The target was the CUB domain of mouse low-density lipoprotein receptor-related protein 12.

Target sequence: CGQWLKYFYGTFNSPNYPDFYPPGSNCTWLIDTGDHRKVILRFTDFKLDGTGYGDYVKIYDGLEENPRKLLRVLTAFDSHAPLTVVSSSGQIRVHFCADKVNAARGFNATYQVD

Starting antibody Fv, numbered sequentially along each chain: VH: EVKLEESGGGLVQPGGSMKLSCAASGFIISLYNMDWVRQSPEKGLEWVAEILDDDYGYAIHYAESVKGRFTVSRDDSKSSVYLQMNSLRAEDTGIYYCSGPVAEYWGQGTLVTVSA VL: QVVLTQSPGIMSASPGEKVTITCSASSSVDLIYWFQQKPGTSPKLWIYSTSQLASGVPARFRGSGSGTSYSLTISRMEAEDAATYYCQQLSDDSITFGGGTKLEIK

Predicted complex (target, then binder):
């Protein structure tokens, strides 16, 4: 699961959204608009399972899993949707990982250039 | 609720050793990058060391000022990260914090005083 | 290693005044983080990704800048804003903080 997103706006969601995402999900979305403008990423709904603590969303500035470019880590404890993350350029990487213990409805996200 | 709690600080003589602990609850510590940061009146905030998560093979990096003297380790069964400090110097005096992920959570800190 | 220089080191402001704190980098950086710290407490993430307010941060705060020049601005000073503010950058070679700006209420 996951997607390569190249348009200057778009929408994506966790697998099965709004139904529960599959346990063991491992999905990557690569937003690469081809534009220099910052990308505004907004989670309009966000619910992860907290039972095993193994579910997360990591958001990077750029397309690489570079620890120096990690912008946010979202977990079950992030209850303040909508959540907004802004890149420095036209690129964002979003990595969703779920453990094999239970699930929740997941998330819906939109993005656009600034 | 995510909680970080440092312990193990105290008074130690120059050249001595001390081991700090950071206990985490509310997340699996091995899935997230964790940092040690210290603070003194003279230098303010100073990054000390990091241990990266599973996605980065648990790579460990140190500030140049502590390299060779400090060692980070983890014990996933105890949800803890440790900082072993050897050959301590007066300039290592400060409050030591653990923080993560992405510095969103900080413990309350533990004071380390290196004095004769 | 990227050196962050904050200015001023200490300042005072009256309630309602506009406050600007700067963070200059010795070489270009992509993003700056800001932390607020009050005496006896741990630093708190205040602004991330240069301009995004952390949860619970009042709207009177603003972060801006690019390249080597970044700032934190308070549109109208409140007594509760008195604190020390630190900027931070993360590069492949280093993680560094600025020296801090102590902001006092008059």
């Amino acid at each position: 699961c996951g997607q390569w997103l190249k348009y200057f706006y778009g929408t994506f969601n966790s697998p099965n959204y709004p139904d529960f995402y599959p346990p063991g999900s491992n999905c990557t979305w690569l937003i690469d608009t081809g534009d220099h403008r910052k990308v505004i990423l907004r989670f309009t709904d966000f619910k992860l399972d907290g039972t095993g603590y193994g579910d997360y969303v990591k958001i990077y500035d750029g397309l690489e899993e570079n620890p120096r470019k990690l912008l946010r880590v979202l977990t079950a404890f992030d209850s303040h949707a909508p959540l907004t993350v802004v890149s420095s350029s036209g690129q964002i990487r979003v990595h969703f990982c779920a453990d094999k213990v239970n699930a929740a409805r997941g998330f819906n996200a939109t993005y656009q250039v600034d | 609720e995510v909680k970080l709690e440092e312990s193990g600080g105290g008074l130690v003589q120059p050249g001595g050793s001390m081991k700090l602990s950071c206990a985490a609850s509310g997340f699996i510590i091995s899935l997230y990058n964790m940092d040690w940061v210290r603070q003194s009146p003279e230098k303010g905030l100073e990054w000390v060391a990091e241990i990266l998560d599973d996605d980065y093979g648990y790579a460990i990096h140190y500030a140049e000022s502590v390299k060779g003297r400090f060692t980070v380790s983890r014990d996933d069964s105890k949800s803890s990260v440790y900082l072993q400090m050897n050959s301590l110097r007066a300039e290592d005096t400060g409050i030591y914090y653990c923080s993560g992920p992405v510095a969103e959570y900080w413990g309350q800190g533990t004071l380390v005083t290196v004095s004769a | 290693q990227v050196v962050l220089t904050q200015s001023p080191g200490i300042m005072s402001a009256s309630p309602g005044e506009k406050v600007t704190i700067t963070c200059s980098a010795s070489s270009s950086v992509d993003l700056i983080y800001w932390f607020q710290q009050k005496p006896g407490t741990s630093p708190k993430l205040w602004i991330y990704s240069t301009s995004q307010l952390a949860s619970g941060v009042p709207a009177r705060f603003r972060g801006s800048g690019s390249g080597t020049s970044y700032s934190l601005t308070i549109s109208r000073m409140e007594a509760e804003d008195a604190a020390t503010y630190y900027c931070q950058q993360l590069s492949d070679d280093s993680i560094t903080f600025g020296g801090g700006t102590k902001l006092e209420i008059k």

All structures and effects on binding were computed, not measured.

## Design 1: heavy Y32H and L52I

Heavy Tyr32, in CDR-H1, lay against target Tyr56, Val73 and Thr75, while heavy Leu52, in CDR-H2, touched target Pro67. With both swapped, the modelled interaction got weaker, and the starting design was kept. The pose shifted, and although Ile52 still reached target Pro67, His32 retained only target Val73. Reduced packing may explain the loss, but neither swap was tested alone.

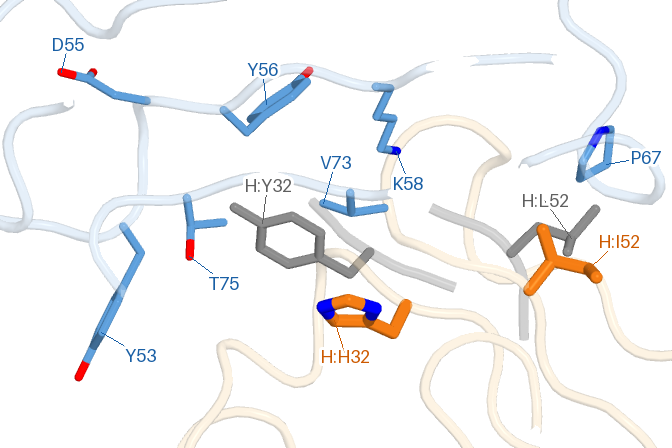
Heavy Y32H and L52I near target Tyr56, Pro67 and Val73, with old side chains gray, new ones orange and target residues blue. Here and below, any dashes link polar atoms that lie close in one sampled model; only those that persist from model to model count as bonds in the text.

## Design 2: heavy D53A and P101L

Heavy Asp53 formed a salt bridge with target Lys58, and heavy Pro101, in CDR-H3, rested on target Val73. Predicted affinity hardly moved, so neither swap was kept. Ala53 gave up the salt bridge, whereas Leu101 spread across target Leu70, Arg72 and Val73. Added packing may have offset the lost charge pair.

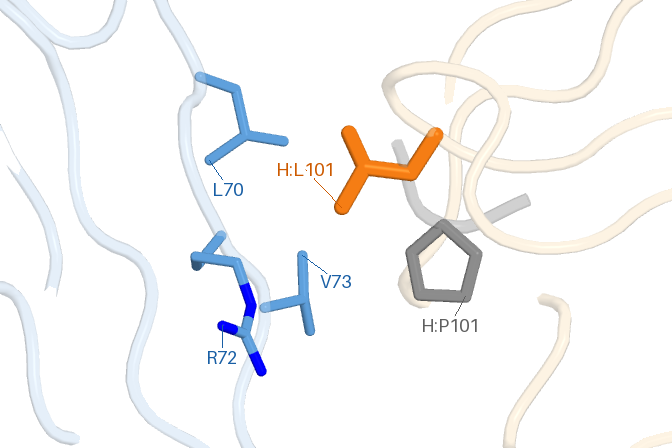
Heavy P101L beside target Leu70, Arg72 and Val73.

## Design 3: heavy Y32W and Y56V

Heavy Tyr32 touched target Tyr56, Val73 and Thr75. Heavy Tyr56 covered target Glu65 and Pro67 and hydrogen-bonded to target Tyr60 and the Glu65 backbone. The pair was predicted to weaken binding and was dropped. Trp32 missed target Tyr56 despite its size, and Val56 only grazed its neighbours, probably because valine lacks the reach of a ring.

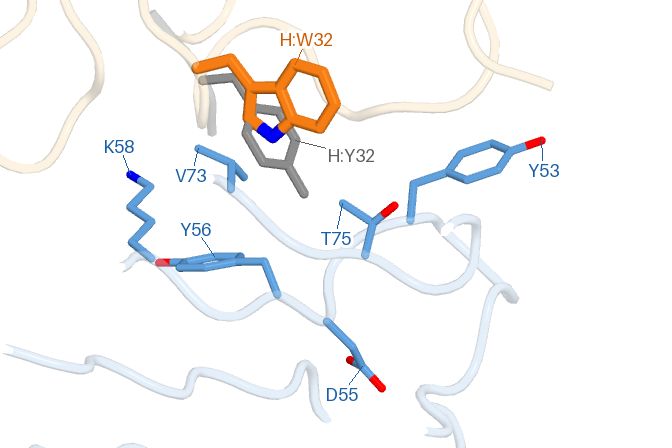
Heavy Y32W near target Tyr56, Val73 and Thr75.

## Design 4: heavy E50P and V102A

Heavy Glu50 paired with target Arg68, and heavy Val102 leaned on target Leu70 and Arg72. Predicted affinity fell sharply, leaving the starting design in place. The complex could not be modelled reliably, so the new contacts were unknown. Proline cannot form the salt bridge and can distort a strand, which made E50P a plausible cause.

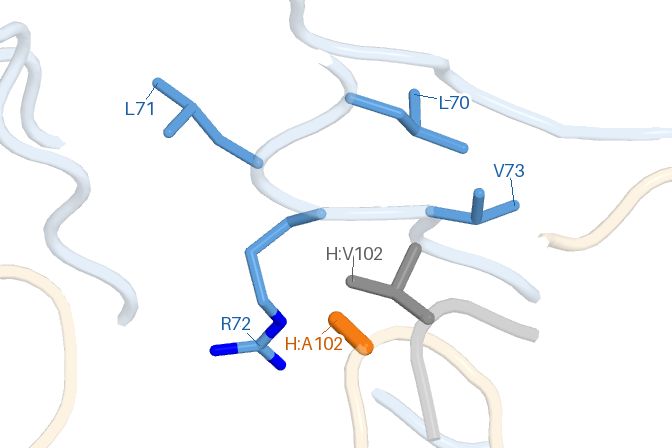
Heavy V102A with target Leu70, Leu71, Arg72 and Val73.

## Design 5: heavy P101L and light Q52N

Heavy Pro101 contacted target Val73, and light Gln52, in CDR-L2, contacted target Val86. The modelled interaction got stronger, and this became the best design so far.

In a shifted pose, Leu101 lay on target Leu70. Asn52 hydrogen-bonded to target Lys38 and the backbone of target Val86 and Ser87, while light Tyr48 also bonded to the Val86 backbone. The shorter amide seemed well suited to the polar backbone along this strand, though the leucine may also have contributed.

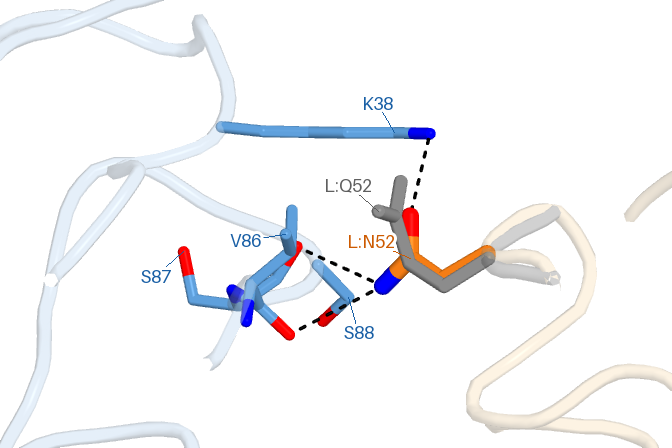
Light Q52N near target Lys38, Val86 and Ser87, with the old binder laid onto the new pose.

## Design 6: heavy Y56S and V102Y

Heavy Tyr56 now touched target Pro67 and hydrogen-bonded to target Tyr60, while heavy Val102 just brushed target Leu70. These swaps were expected to reduce affinity greatly and were discarded. Ser56 scarcely reached target Pro67, Tyr102 lay against target Arg68, and light Tyr48 lost its backbone bond. A small hydroxyl side chain was apparently no substitute for the ring, and bulk at heavy 102 may have added to the cost.

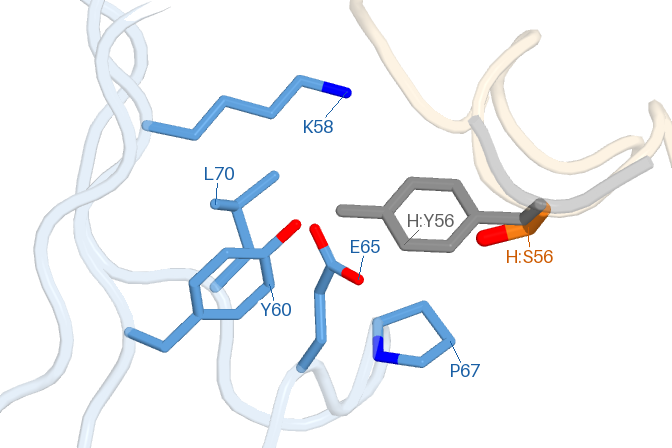
Heavy Y56S beside target Tyr60, Glu65 and Pro67.

## Design 7: heavy Y32D and light Y48H

Heavy Tyr32 sat on target Val73. Light Tyr48, a framework residue, touched target Leu71 and bonded to the backbone of target Val86. The modelled interaction got much weaker, and both tyrosines stayed. Asp32 found no lasting partner, His48 only skimmed target Leu71, and light Ser51 and Asn52 lost their bonds to target Lys38. Loosening two patches together probably explained the large effect.

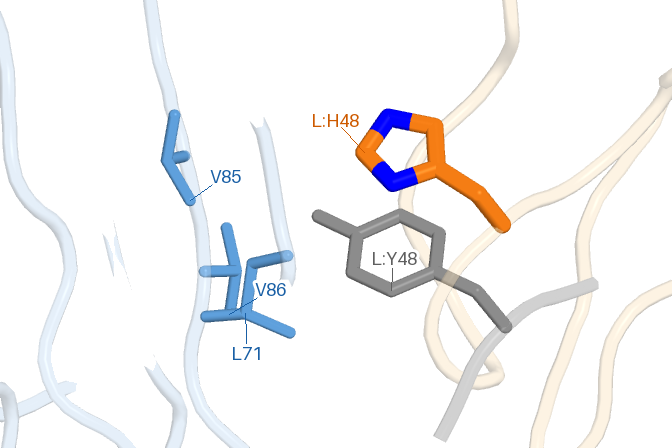
Light Y48H near target Leu71, Val85 and Val86.

## Design 8: heavy Y32S and D55V

Heavy Tyr32 covered target Val73, while heavy Asp55 made a salt bridge with target Lys58 and a hydrogen bond with target Tyr56. Predicted affinity fell, and the swaps were set aside. Ser32 had no stable contact, and Val55 settled against target Glu65. That new packing apparently did not repay the loss of the ring, the polar contacts or both.

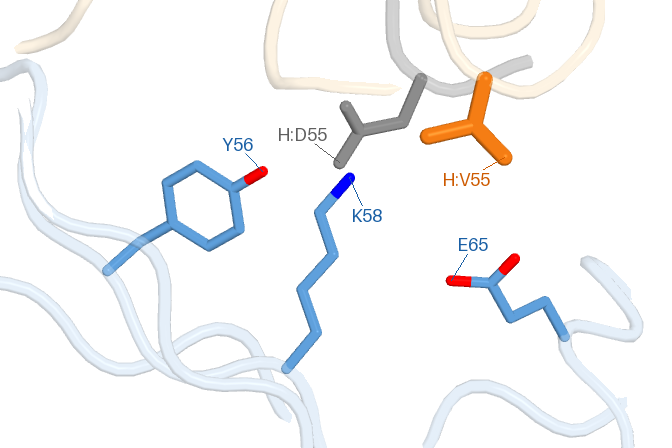
Heavy D55V with target Tyr56, Lys58 and Glu65.

## Design 9: heavy L31H and Y32H

In CDR-H1, heavy Leu31 rested on target Tyr56 and heavy Tyr32 on target Val73. Predicted affinity rose, and both histidines joined the best design so far.

His31 kept the contact with target Tyr56 and added a hydrogen bond to the backbone of target Tyr53, while His32 still met target Val73. Histidine offers both a flat face and polar nitrogens, which may suit this mix of aromatic surface and backbone. Y32H had also appeared in the weaker design 1, so either L31H supplied the gain or the surroundings changed its effect.

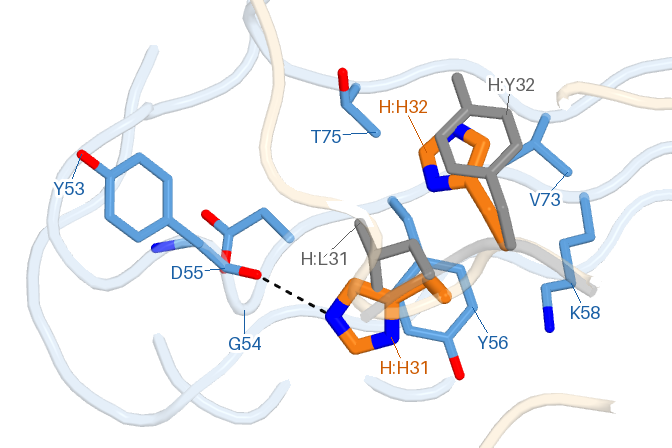
Heavy L31H and Y32H near target Tyr53, Tyr56 and Val73.

## Design 10: heavy G26Y and light S91D

Heavy Gly26 lay at the fringe of target Phe77, and light Ser91, in CDR-L3, bonded through its backbone to target Arg68. The modelled interaction was about as strong as before, and the pair was not adopted. Tyr26 met target Phe77, but heavy Phe27 lost that contact, suggesting an even trade. Asp91 preserved the backbone bond, which needs no particular side chain.

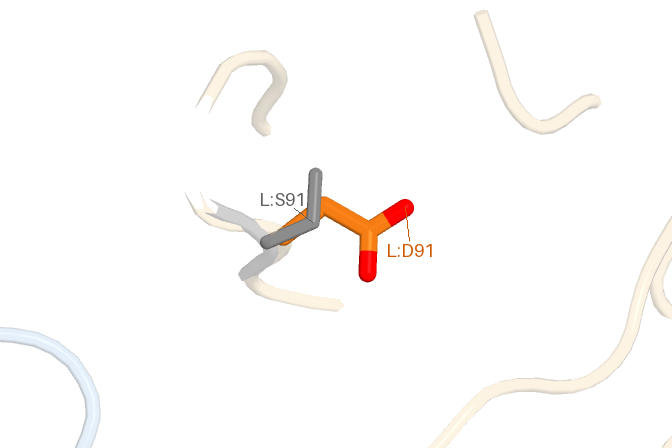
Light S91D, with no target residue close enough to be drawn.

## Design 11: heavy H32T and light N52L

Heavy His32 touched target Val73, and light Asn52 bonded to target Lys38 and the backbone of target Val86 and Ser87. Replacing them was predicted to weaken binding, so both were retained. Thr32 made no lasting contact. Leu52 still lay on target Val86, but a hydrocarbon side chain cannot make an amide's hydrogen bonds, which likely accounted for part of the decline.

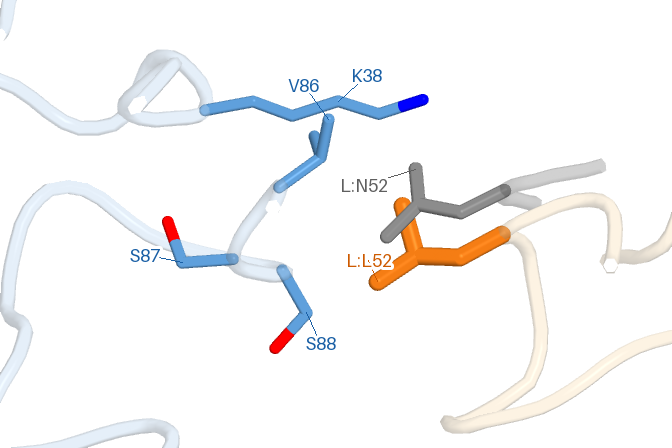
Light N52L beside target Lys38, Val86 and Ser87.

## Design 12: heavy V102I and light N52F

Heavy Val102 contacted target Leu70, while light Asn52 held its bonds to target Lys38, Val86 and Ser87. A steep fall in predicted affinity ruled this design out. Ile102 lost steady contact despite being larger, and Phe52 pressed against target Lys38 and Val86 without hydrogen bonding. As with leucine, nonpolar contact at light 52 seemed a poor exchange for the polar network.

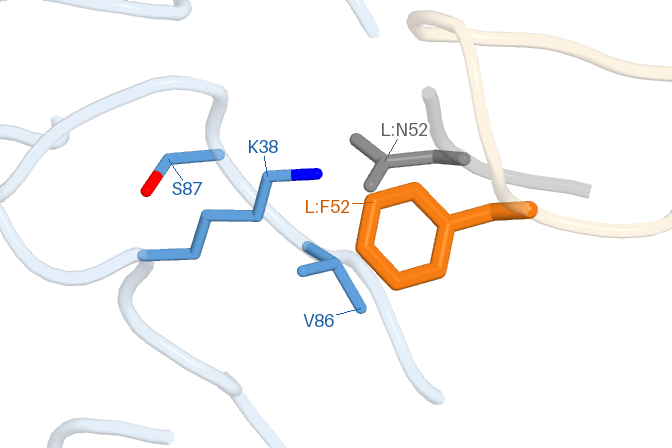
Light N52F near target Lys38, Val86 and Ser87.

## Design 13: heavy D55S and V102A

Heavy Asp55 engaged target Tyr56 and Lys58, and heavy Val102 sat on target Leu70. The two smaller residues were expected to enhance affinity and were carried into the best design so far.

Ser55 had no regular partner, while Ala102 still reached target Leu70. The pose shifted: heavy His31 exchanged its bond to target Tyr53 for one from its own backbone to target Lys58, and heavy His32 moved from target Val73 to target Tyr56. Trimming may have let the loops settle better, but the contacts did not clearly explain the gain. The presence of V102A here pointed further toward E50P as the problem in design 4.

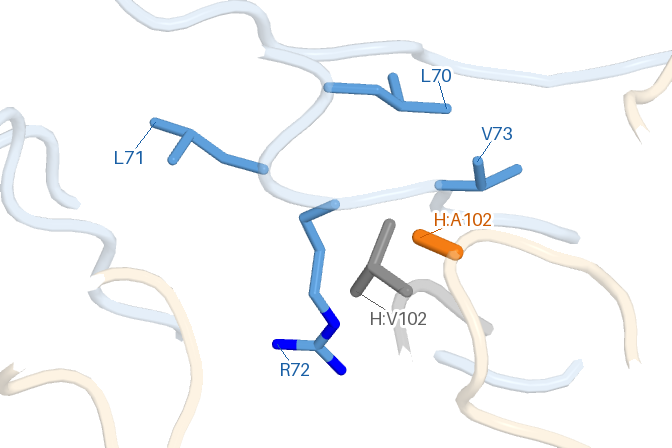
Heavy V102A beside target Leu70, Leu71, Arg72 and Val73.

## Design 14: heavy S55N and light D92E

Heavy Ser55 had no stable target contact, and light Asp92 only brushed target Asn66 and Arg68. The modelled interaction got far weaker, and neither swap survived. Asn55 also lacked a partner, and Glu92 grazed target Arg68. The pose moved, but these local contacts did not account for so large a loss.

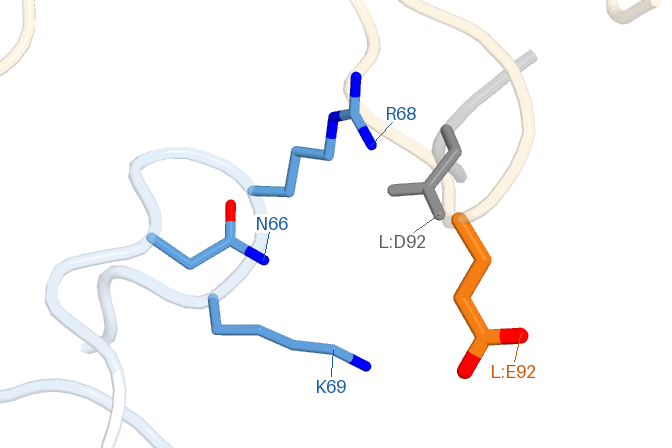
Light D92E near target Asn66, Arg68 and Lys69.

## Design 15: heavy D53P and Y56H

Heavy Asp53 paired with target Lys58, while heavy Tyr56 covered target Glu65 and Pro67 and bonded to the Glu65 backbone. Binding was predicted to weaken severely, and the design was rejected. In an altered pose, Pro53 touched target Gly34 and His56 bonded to target Asp32, away from their former site. Proline may have reshaped CDR-H2 as well as removing its salt bridge to target Lys58.

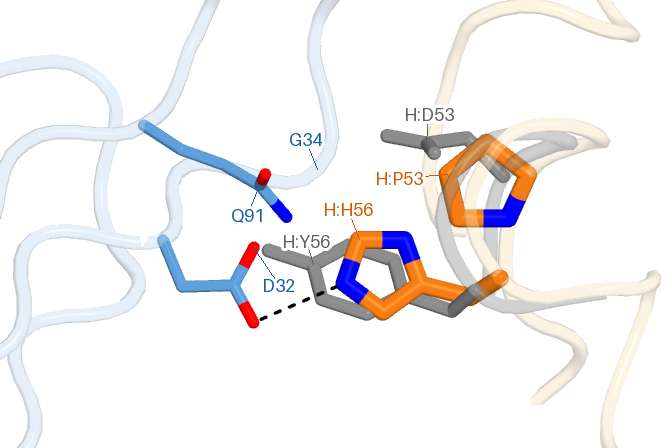
Heavy D53P and Y56H near target Asp32, Gly34 and Gln91, with the old binder laid onto the new pose.

## Design 16: light A54G and L90K

Light Ala54 made no consistent target contact, and light Leu90 lay along target Arg68. Predicted affinity stayed level, and the best design so far was unchanged. Gly54 remained out of contact, and Lys90 still lay against target Arg68. Its methylene chain may have stood in for leucine, with the amino group avoiding the like charge.

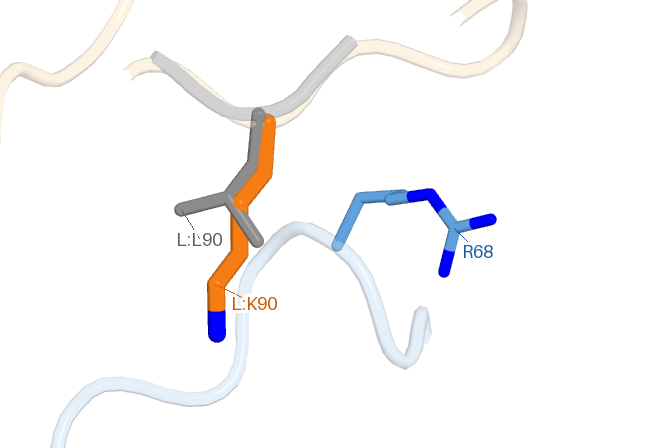
Light L90K beside target Arg68.

## Design 17: heavy Y56F and light S51T

Heavy Tyr56 rested on target Glu65 and Pro67 and bonded to the Glu65 backbone, while light Ser51 skimmed target Lys38 and Val86. The swaps were expected to leave affinity much the same and were not kept. Phe56 preserved the packing without the hydrogen bond, and Thr51 stayed peripheral. The ring therefore seemed to matter more than its hydroxyl.

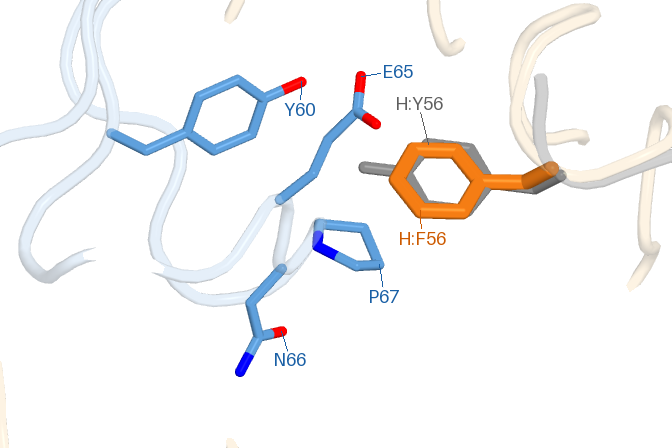
Heavy Y56F near target Tyr60, Glu65 and Pro67.

## Design 18: heavy Y56F and light D92E

Heavy Tyr56, on target Glu65 and Pro67, was swapped together with light Asp92, at the edge of target Asn66 and Arg68. The modelled interaction showed little change, and the pair was left out. Phe56 again kept its packing, and Glu92 made only glancing contact. Because D92E was tolerated here, the loss in design 14 probably arose from heavy S55N or from that combination.

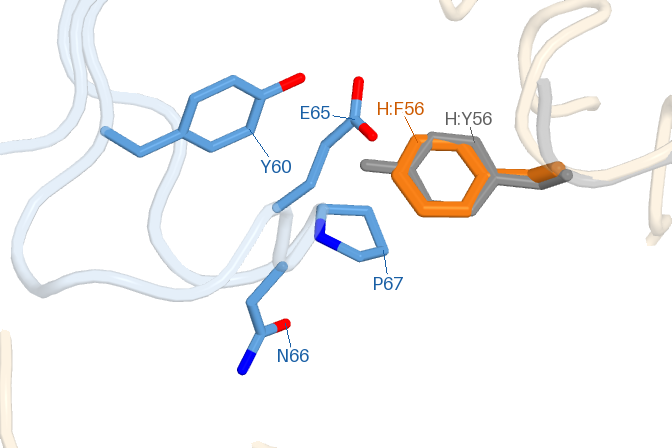
Heavy Y56F with target Tyr60, Glu65, Asn66 and Pro67.

## What the predictions favored

Design 13 was the best overall, with predicted binding far stronger than at the start. It carried heavy L31H, Y32H, D55S, P101L and V102A, plus light Q52N.

Final sequence: VH: EVKLEESGGGLVQPGGSMKLSCAASGFIISHHNMDWVRQSPEKGLEWVAEILDDSYGYAIHYAESVKGRFTVSRDDSKSSVYLQMNSLRAEDTGIYYCSGLAAEYWGQGTLVTVSA VL: QVVLTQSPGIMSASPGEKVTITCSASSSVDLIYWFQQKPGTSPKLWIYSTSNLASGVPARFRGSGSGTSYSLTISRMEAEDAATYYCQQLSDDSITFGGGTKLEIK

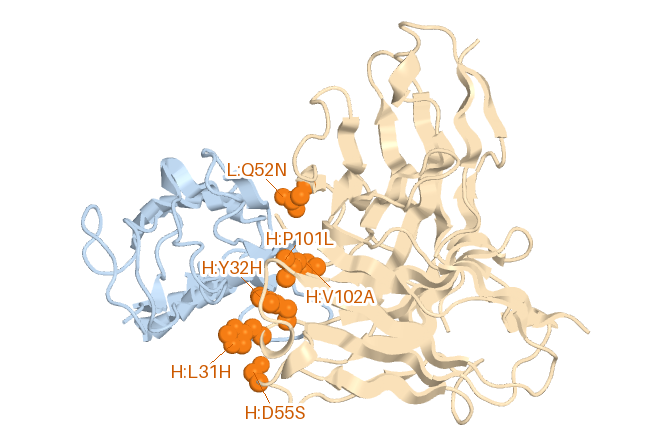
The final complex, with the target pale blue, the binder pale orange and side chains that differ from the start as orange spheres.

The predictions favored a short amide at light 52, bonding to the target backbone at Val86, and tyrosine at light 48, against target Leu71 and Arg72. On the heavy chain, they favored histidines at 31 and 32 beside target Tyr56, and tyrosine or phenylalanine at 56 over target Glu65 and Pro67. Heavy Leu101 and a small Ala102 covered target Val73 and Leu70, and serine sufficed at heavy 55.

Acidic residues met the target's basic ones in the final model: heavy Glu50 with Arg68, heavy Asp53 with Lys58, heavy Glu104 with Arg72, and light Asp30 with Lys69. Light Leu90, Ile95 and the Ser91 backbone also held target Arg68.

The predictions disfavored designs with proline at heavy 50 or 53, small ringless residues at heavy 32 or 56, anything larger than valine at heavy 102, asparagine at heavy 55, histidine at light 48, or hydrophobic residues at light 52. Since all swaps came in pairs, each single-position preference remained an inference.